# Design review: a nanobody against *Prevotella intermedia* single-stranded DNA-binding protein

Target, single-stranded DNA-binding protein from *Prevotella intermedia*: MLNAEIIGNLGCDAETRVNNGEKFYTFRVASSYKYVNKKTGEIVTETTWVSIVSRFLSEGILQYLKKGTKVFIRGRLEVKPYYGKDGKEHIGVNITANEVELCGGKSEDQNTETTESTNTNNNKIEDSDEPF

Starting nanobody, numbered sequentially along the chain: EVQLVESGGGLVQPGGSLRLSCAASGFTFGPLAMAWFRQAPGKEREFVAESKSGGGTKYGASVVGRFTMSRDDSKNTVYLQMNSLRAEDTAVYYCAASRFIPEDGGYYYWGQGTLVTVSS

Predicted structure:
């Protein structure tokens, strides 16, 4: 068993697909790690794009899976090479998710930005969700 | 298990034609795109043609106007009709398939390849 946990932001709105009468949901998540270069003082950001498939999402989560939304993903990890049209080999990082959670204890007090402003990942919730 | 099996390669003279086939099986979710790539000895893989779900087709610059990609959904088979073949078309031709996720644009599944040799 090979599992992974990530926190990151959607690169585009999640898509719903149907195959043989079964729904599944697909999206890509940018997961970033920041550190300070001790010699220069510069902030360095390293970003990994991860492709997500999920078979089960509640409507309460799905409606918020828009570009920029910050999410927690846990599931089965698969790392596989692929070739792009550039003829070059790339590394694909894929998770078949069994958990998808919106990051942030956003109040539901009557703001209209739930979908269009991507406030699901609002700037005050980076506290206790760190896996390491 | 996903399998892609190419056939139809062989020896042909310059100016000749060949039709390659690729039979696909084992997909739980159908691929977004099917493609043909080729690789000559000592070279990187080269994109040849792509057929996307929904009907879009693209060709590499070196083959546009000479090669035609098509699909038979009833047989889960894609074809590459290669016309006006040249010596530089000599390569192992690979059938490839994407995953069902559209954003990475990558080809994860590959056949074993079929050799096309164009020589006078």
């Amino acid at each position: 068993m090979l599992n992974a946990e990530i926190i990151g932001n959607l690169g585009c709105d999640a898509e719903t697909r149907v195959n043989n009468g079964e729904k599944f949901y697909t999206f890509r998540v940018a997961s970033s790690y920041k550190y300070v270069n001790k010699k220069t003082g510069e902030i360095v950001t390293e970003t990994t794009w991860v492709s997500i498939v999920s078979r089960f999402l509640s409507e309460g989560i799905l409606q918020y899976l828009k570009k920029g939304t910050k999410v927690f993903i846990r599931g089965r990890l698969e790392v596989k090479p692929y070739y792009g049209k550039d003829g070059k080999e790339h590394i694909g990082v894929n998770i078949t998710a069994n958990e998808v959670e919106l990051c942030g204890g956003k109040s539901e007090d009557q703001n209209t930005e739930t979908t269009e402003s991507t406030n699901t990942n609002n700037n005050k919730i980076e506290d206790s969700d760190e896996p390491f | 298990e996903v399998q892609l099996v190419e056939s139809g390669g062989g020896l042909v003279q310059p100016g000749g034609s060949l039709r390659l086939s690729c039979a696909a099986s084992g997909f739980t979710f159908g691929p977004l795109a099917m493609a043909w790539f080729r690789q000559a000895p000592g070279k990187e893989r080269e994109f040849v043609a792509e057929s996307k779900s929904g009907g879009g087709t693209k060709y590499g610059a070196s083959v546009v106007g000479r090669f035609t990609m098509s699909r038979d959904d009833s047989k889960n088979t894609v074809y590459l009709q290669m016309n006006s073949l040249r010596a530089e078309d000599t390569a192992v031709y690979y059938c490839a398939a994407s995953r069902f996720i559209p954003e990475d644009g990558g080809y994860y599944y590959w056949g074993q390849g079929t050799l096309v040799t164009v020589s006078s």

All structures and outcomes here come from comparing predicted complexes, and none is measured.

## Trial 1: L32F/G56N/E103R/D104E

In the starting design, the first reference, Leu32 grazes target Arg17 and Gly56 has no steady contact. Glu103 rests on target Cys12 and Arg28, near the like-charged Glu15, while Asp104 brushes target Arg28, Ser51 and Tyr82.

The variant is expected to be a weaker binder, though with some doubt. Arg103 pairs with target Glu15 and Glu104 reaches target Phe132, but the pose shifts and binder Ile101 leaves target Ser51, which may offset the new salt bridge.

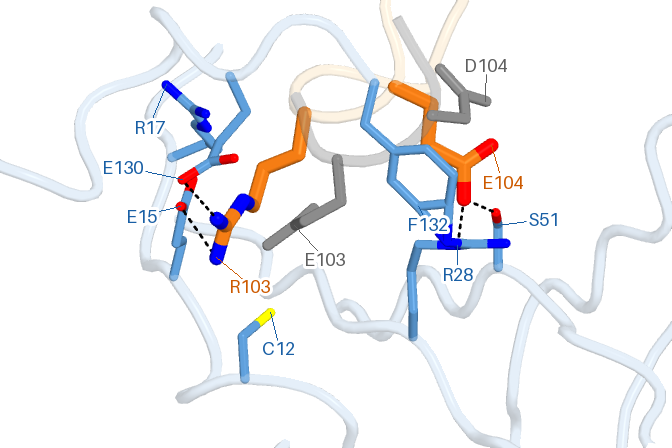
E103R/D104E near target Glu15, Arg28 and Phe132, with old side chains gray, new ones orange and target residues blue. Only one of the repeated predictions is pictured each time, with dashes for its possible hydrogen bonds; the text goes by what most predictions agree on, which may be fewer bonds.

## Trial 2: I101V/Y107S

Both positions lie in CDR3. Ile101 sits against target Thr26 and Ser51, and Tyr107 shares a backbone hydrogen bond with target Tyr83.

A far weaker binder is expected, and no reliable complex emerges. Smaller side chains may leave the loop poorly supported against the target's strands.

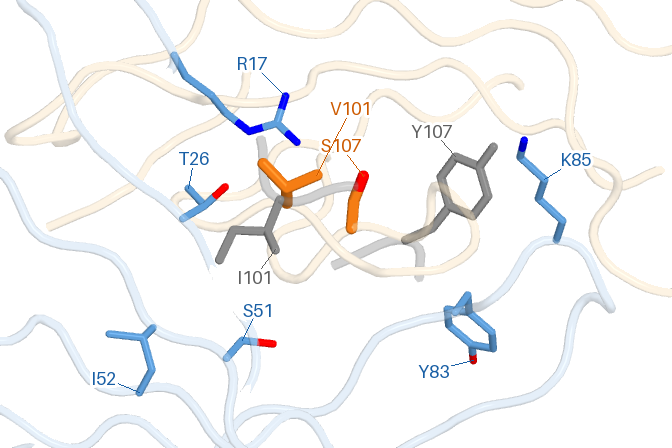
I101V/Y107S with target Thr26, Ser51 and Tyr83.

## Trial 3: F29A/E50W/I101L/Y108F

Phe29 in CDR1 touches target Asn19 and Phe24, and Glu50 in CDR2 forms a salt bridge with target Lys85. Ile101 meets target Thr26 and Ser51, while Tyr108 lies across target Lys80, Pro81, Tyr82 and Gly92.

This variant is also expected to bind far more weakly, with its placement uncertain. Losing both a ring and a charge pair could explain this, but the four substitutions cannot be separated.

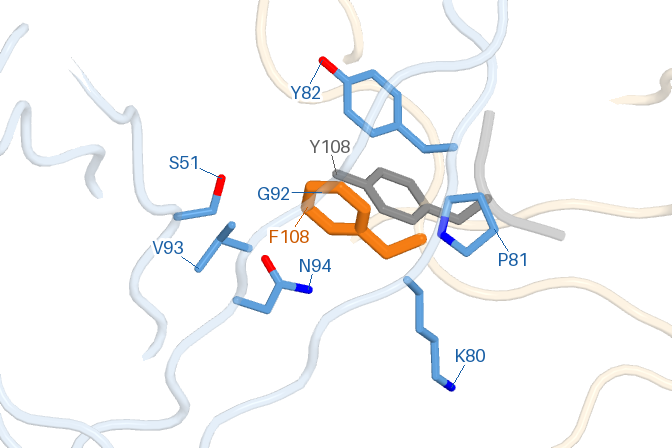
Y108F beside target Lys80, Pro81, Tyr82 and Asn94.

## Trial 4: F29L/Y107N/Y108T

Three aromatics are replaced: Phe29 at target Asn19 and Phe24, Tyr107 at target Tyr83, and Tyr108 along target Lys80 to Tyr82.

The prediction is a much weaker binder without a dependable pose. Threonine probably cannot cover the surface that Tyr108 spans, though the other substitutions may contribute.

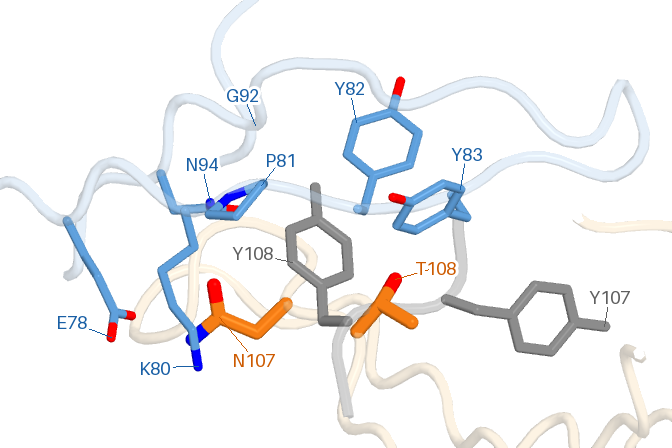
Y107N/Y108T laid onto the reference pose, with target Lys80, Pro81, Tyr82 and Tyr83.

## Trial 5: F29N/L32I/E50D/Y107F

Phe29 contacts target Asn19 and Phe24, and Leu32 skims target Arg17. Glu50 pairs with target Lys85, and Tyr107 bonds to the backbone of target Tyr83.

Expected binding is about unchanged, so the reference stays. In a shifted pose, Asn29 makes a backbone hydrogen bond with target Asn19, and Ile32 settles on target Arg17 and Phe24. Asp50 keeps the salt bridge and Phe107 the backbone bond, suggesting that neither glutamate's length nor this tyrosine's hydroxyl is essential.

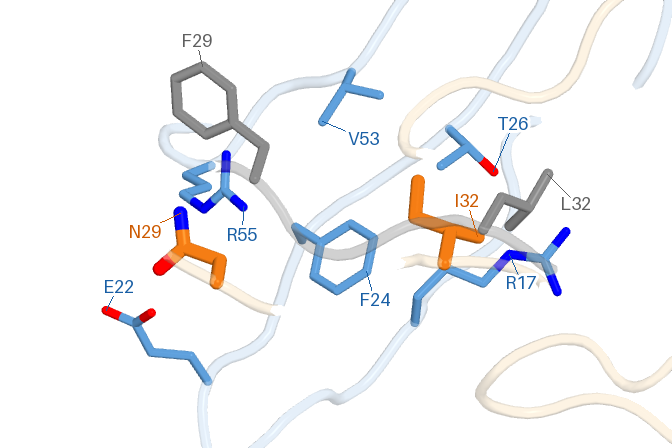
F29N/L32I near target Arg17, Phe24 and Arg55, with the old binder laid onto the new pose.

## Trial 6: F29E/S53L/K58N

Phe29 lies against target Asn19 and Phe24. In CDR2, Ser53 has no steady partner and Lys58 sits near the like-charged target Lys85.

The result is expected to be a stronger binder and becomes the reference. The pose shifts: Leu53 takes over target Asn19 and Phe24 and makes a backbone hydrogen bond with target Arg17, while Glu29 only grazes target Arg55. Leucine's nonpolar packing plausibly helps, as may removing the repulsion at position 58.

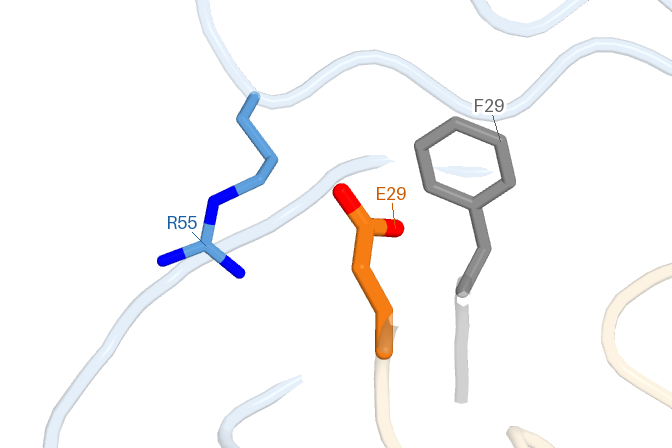
F29E beside target Arg55, with the old binder laid onto the new pose.

## Trial 7: L53D/F100A/Y109R

Leu53 covers target Asn19 and Phe24. In CDR3, Phe100 now spans target Ser51, Ile52, Val53, Asn94 and Ile95, and Tyr109 touches target Lys80.

The variant is expected to be a far weaker binder and has no convincing pose. Two nonpolar contacts are probably lost together, and Arg109 could bring positive charge near target Lys80.

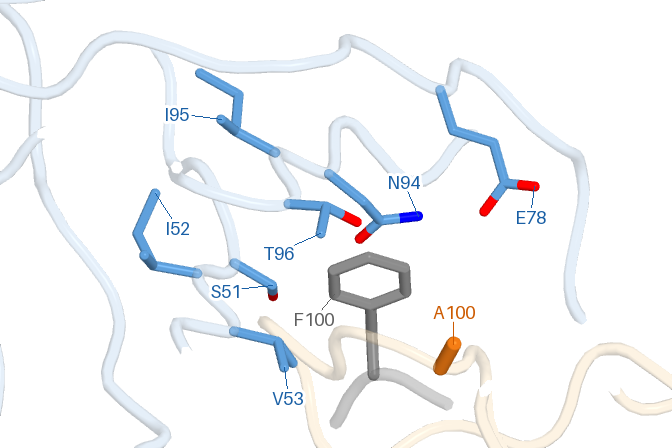
F100A laid onto the reference pose, with target Ser51, Val53, Asn94 and Ile95.

## Trial 8: L53V/G105P/Y108R

Leu53 rests on target Asn19 and Phe24, and Gly105 brushes target Lys85. Tyr108 lies along target Lys80 to Tyr82 and now hydrogen-bonds to target Asn94.

Much weaker binding is expected, and the complex cannot be placed reliably. Valine has less reach, proline may distort CDR3, and arginine seems ill-suited beside target Lys80.

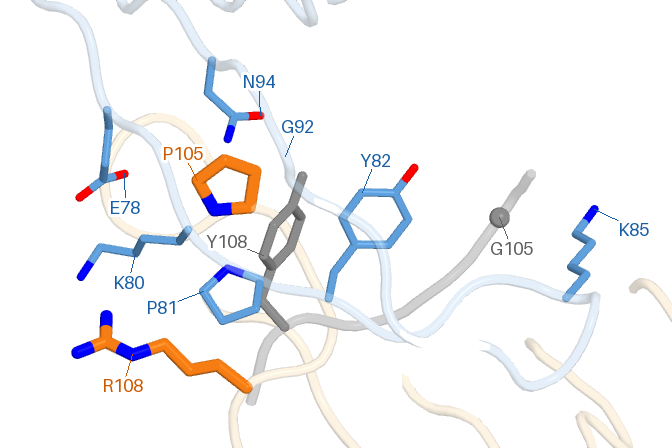
G105P/Y108R with target Lys80, Tyr82, Lys85 and Asn94.

## Trial 9: E29F/K52I/R99P/D104G

Glu29 grazes target Arg55, and Lys52 has no steady contact. Arg99 hydrogen-bonds to target Thr96 but sits near target Arg76. Asp104 likewise bonds to target Tyr82 but sits near target Asp86.

A stronger binder is expected, and all four substitutions enter the reference. The restored Phe29 packs against target Phe24, Val53, Arg55 and Thr96, with a backbone hydrogen bond to target Asn19. The other three barely reach the target. Broader aromatic packing and relief of two like-charge pairings are plausible reasons.

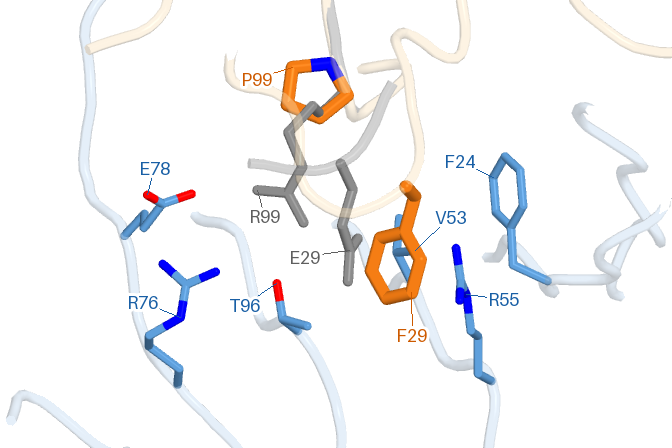
E29F/R99P with target Phe24, Val53, Arg55, Arg76 and Thr96.

## Trial 10: E50K/Y107L

Glu50 pairs with target Lys85, and Tyr107 holds its backbone bond to target Tyr83.

This pair is expected to give a far weaker binder. Lys50 turns to Glu130 and Phe132 in the target's tail, while Leu107 keeps the backbone bond and also touches target Phe132. These tail contacts apparently fail to compensate for losing the Lys85 pairing, the ring at binder position 107, or both.

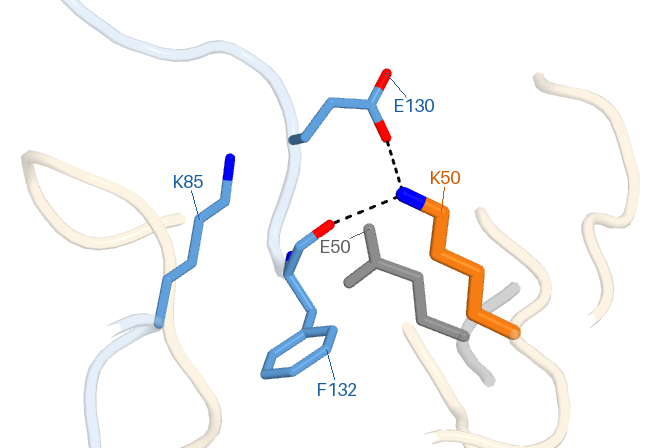
E50K with target Lys85, Glu130 and Phe132.

## Trial 11: L53S/P99S/I101L

Leu53 engages target Arg17, Asn19 and Phe24. Pro99 skims target Val53, and Ile101 makes a backbone hydrogen bond with target Ser51.

The expectation is a weaker binder. Neither serine holds a steady contact, and Leu101 touches target Ser51 without the hydrogen bond. Lost packing at position 53 is a likely contributor, consistent with trial 6.

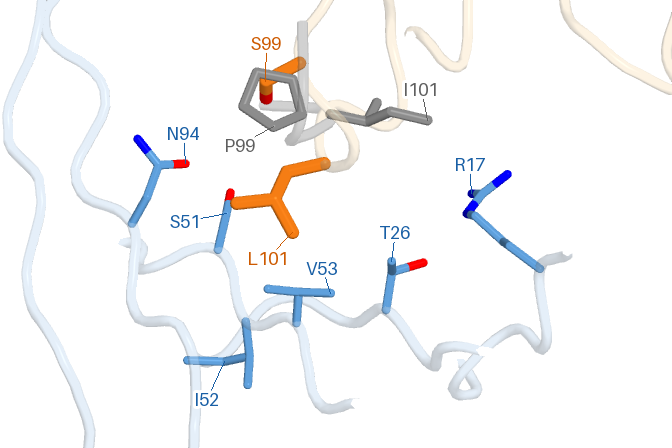
P99S/I101L with target Thr26, Ser51 and Val53.

## Trial 12: L32P/I52Y

Leu32 in CDR1 now rests on target Arg17 and Phe24, while Ile52 in CDR2 only brushes target Arg17.

This design is expected to be a stronger binder and takes over as the reference. Pro32 adds target Thr26 to its contacts, while Tyr52 stays peripheral. Binder Leu53, Glu103 and Tyr109 gain interactions with target Arg17, Arg28 and Lys80, respectively. Proline may steady CDR1, though its effect is not isolated.

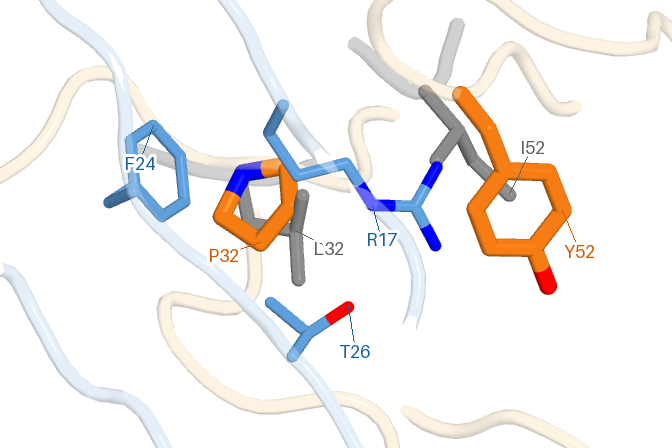
L32P/I52Y with target Arg17, Phe24 and Thr26.

## Trial 13: P32L/A33L

Pro32 touches target Arg17, Phe24 and Thr26, and neighboring Ala33 has no steady contact.

The variant is expected to bind more weakly. Leu32 meets the same three residues and Leu33 meets none, so their own contacts do not explain the drop. Binder Leu53 loses its hold on target Arg17, hinting at an indirect effect on loop arrangement.

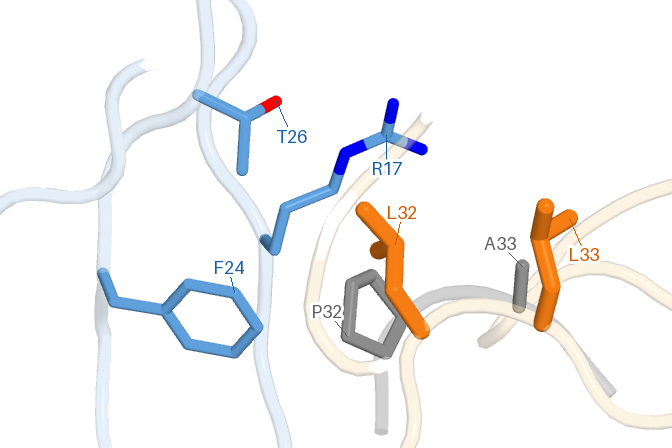
P32L/A33L with target Arg17, Phe24 and Thr26.

## Trial 14: G30N/L53H/I101Q/P102A

Gly30 brushes target Asn19 and Phe24, where Leu53 packs while also engaging target Arg17. Ile101 contacts target Thr26 and Ser51, and Pro102 rests on target Tyr82.

A far weaker binder is expected. Asn30 hydrogen-bonds to target Asn19 and Asn20, and His53 to the backbone of target Val18, but Gln101 has no steady partner and Ala102 only grazes target Thr26. The added polar bonds seem a poor trade for the lost packing.

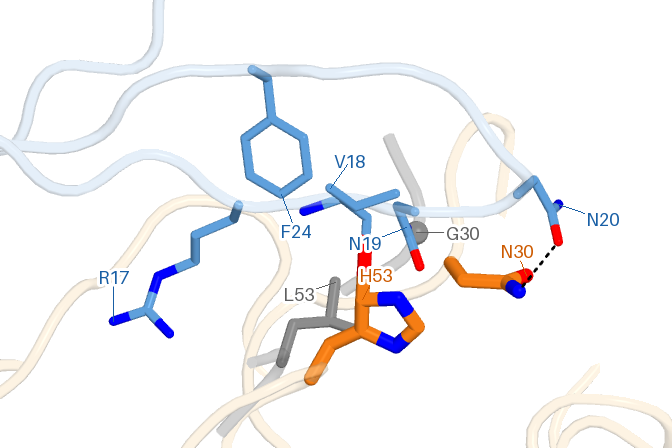
G30N/L53H with target Arg17, Val18, Asn19, Asn20 and Phe24.

## Trial 15: F100G/P102A

Phe100 lies across target Ser51, Val53, Asn94 and Ile95, and Pro102 touches target Tyr82.

Binding is expected to be much weaker, and no trustworthy pose remains. The substitutions probably both remove a central contact and loosen CDR3.

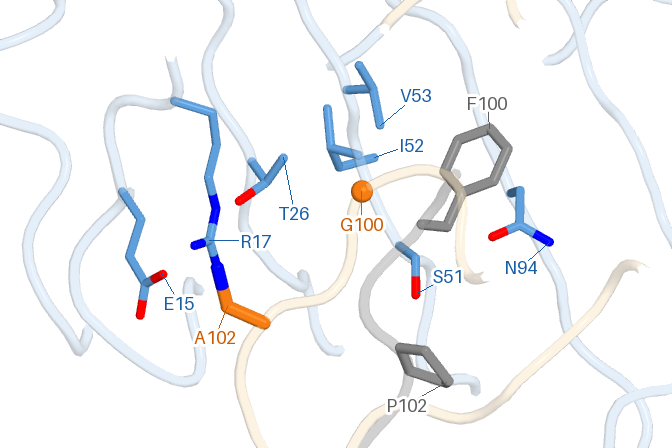
F100G/P102A with target Thr26, Ser51, Val53 and Asn94.

## Final design and what the target favors

The best design comes from trial 12 and differs from the start by L32P/K52Y/S53L/K58N/R99P/D104G. It is expected to be a far stronger binder than the start, with moderate confidence in its predicted interface.

Final sequence: EVQLVESGGGLVQPGGSLRLSCAASGFTFGPPAMAWFRQAPGKEREFVAESYLGGGTNYGASVVGRFTMSRDDSKNTVYLQMNSLRAEDTAVYYCAASPFIPEGGGYYYWGQGTLVTVSS

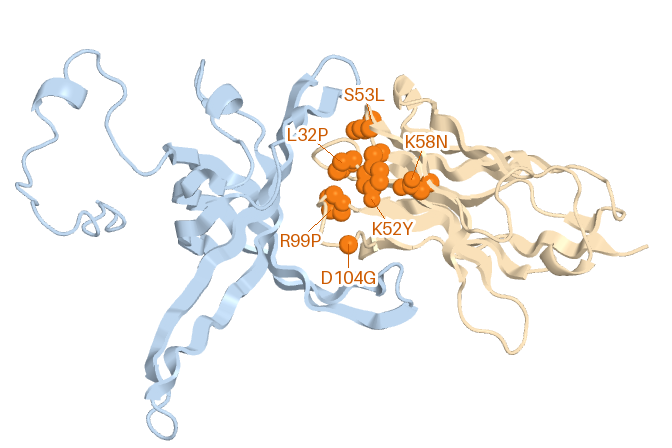
The final complex, with the target pale blue, the binder pale orange and side chains that differ from the start as orange spheres.

The predictions favor nonpolar and aromatic packing across the target's strands, although no substitution is tested alone. Binder Phe29, Pro32 and Leu53 surround target Phe24. Position 29 tolerates polar residues in shifted poses, but every variant that replaces Leu53 is expected to be weaker.

In CDR3, the predictions favor Phe100 over target Val53 and Ile95, Ile101 at target Thr26 and Ser51, and Pro102 at target Tyr82. They also favor an aromatic at position 107, whose backbone pairs with target Tyr83, and Tyr108 along target Lys80 to Tyr82. Framework Phe37, Arg45 and Trp110 also meet target Tyr83, but remain untested.

Target Lys85 appears to suit an acidic residue at binder position 50, and uncharged residues look preferable at 58, 99 and 104. The predictions argue against shrinking the central nonpolar side chains, trading their packing for polar bonds, or giving up the Lys85 pairing for contacts with the target's tail.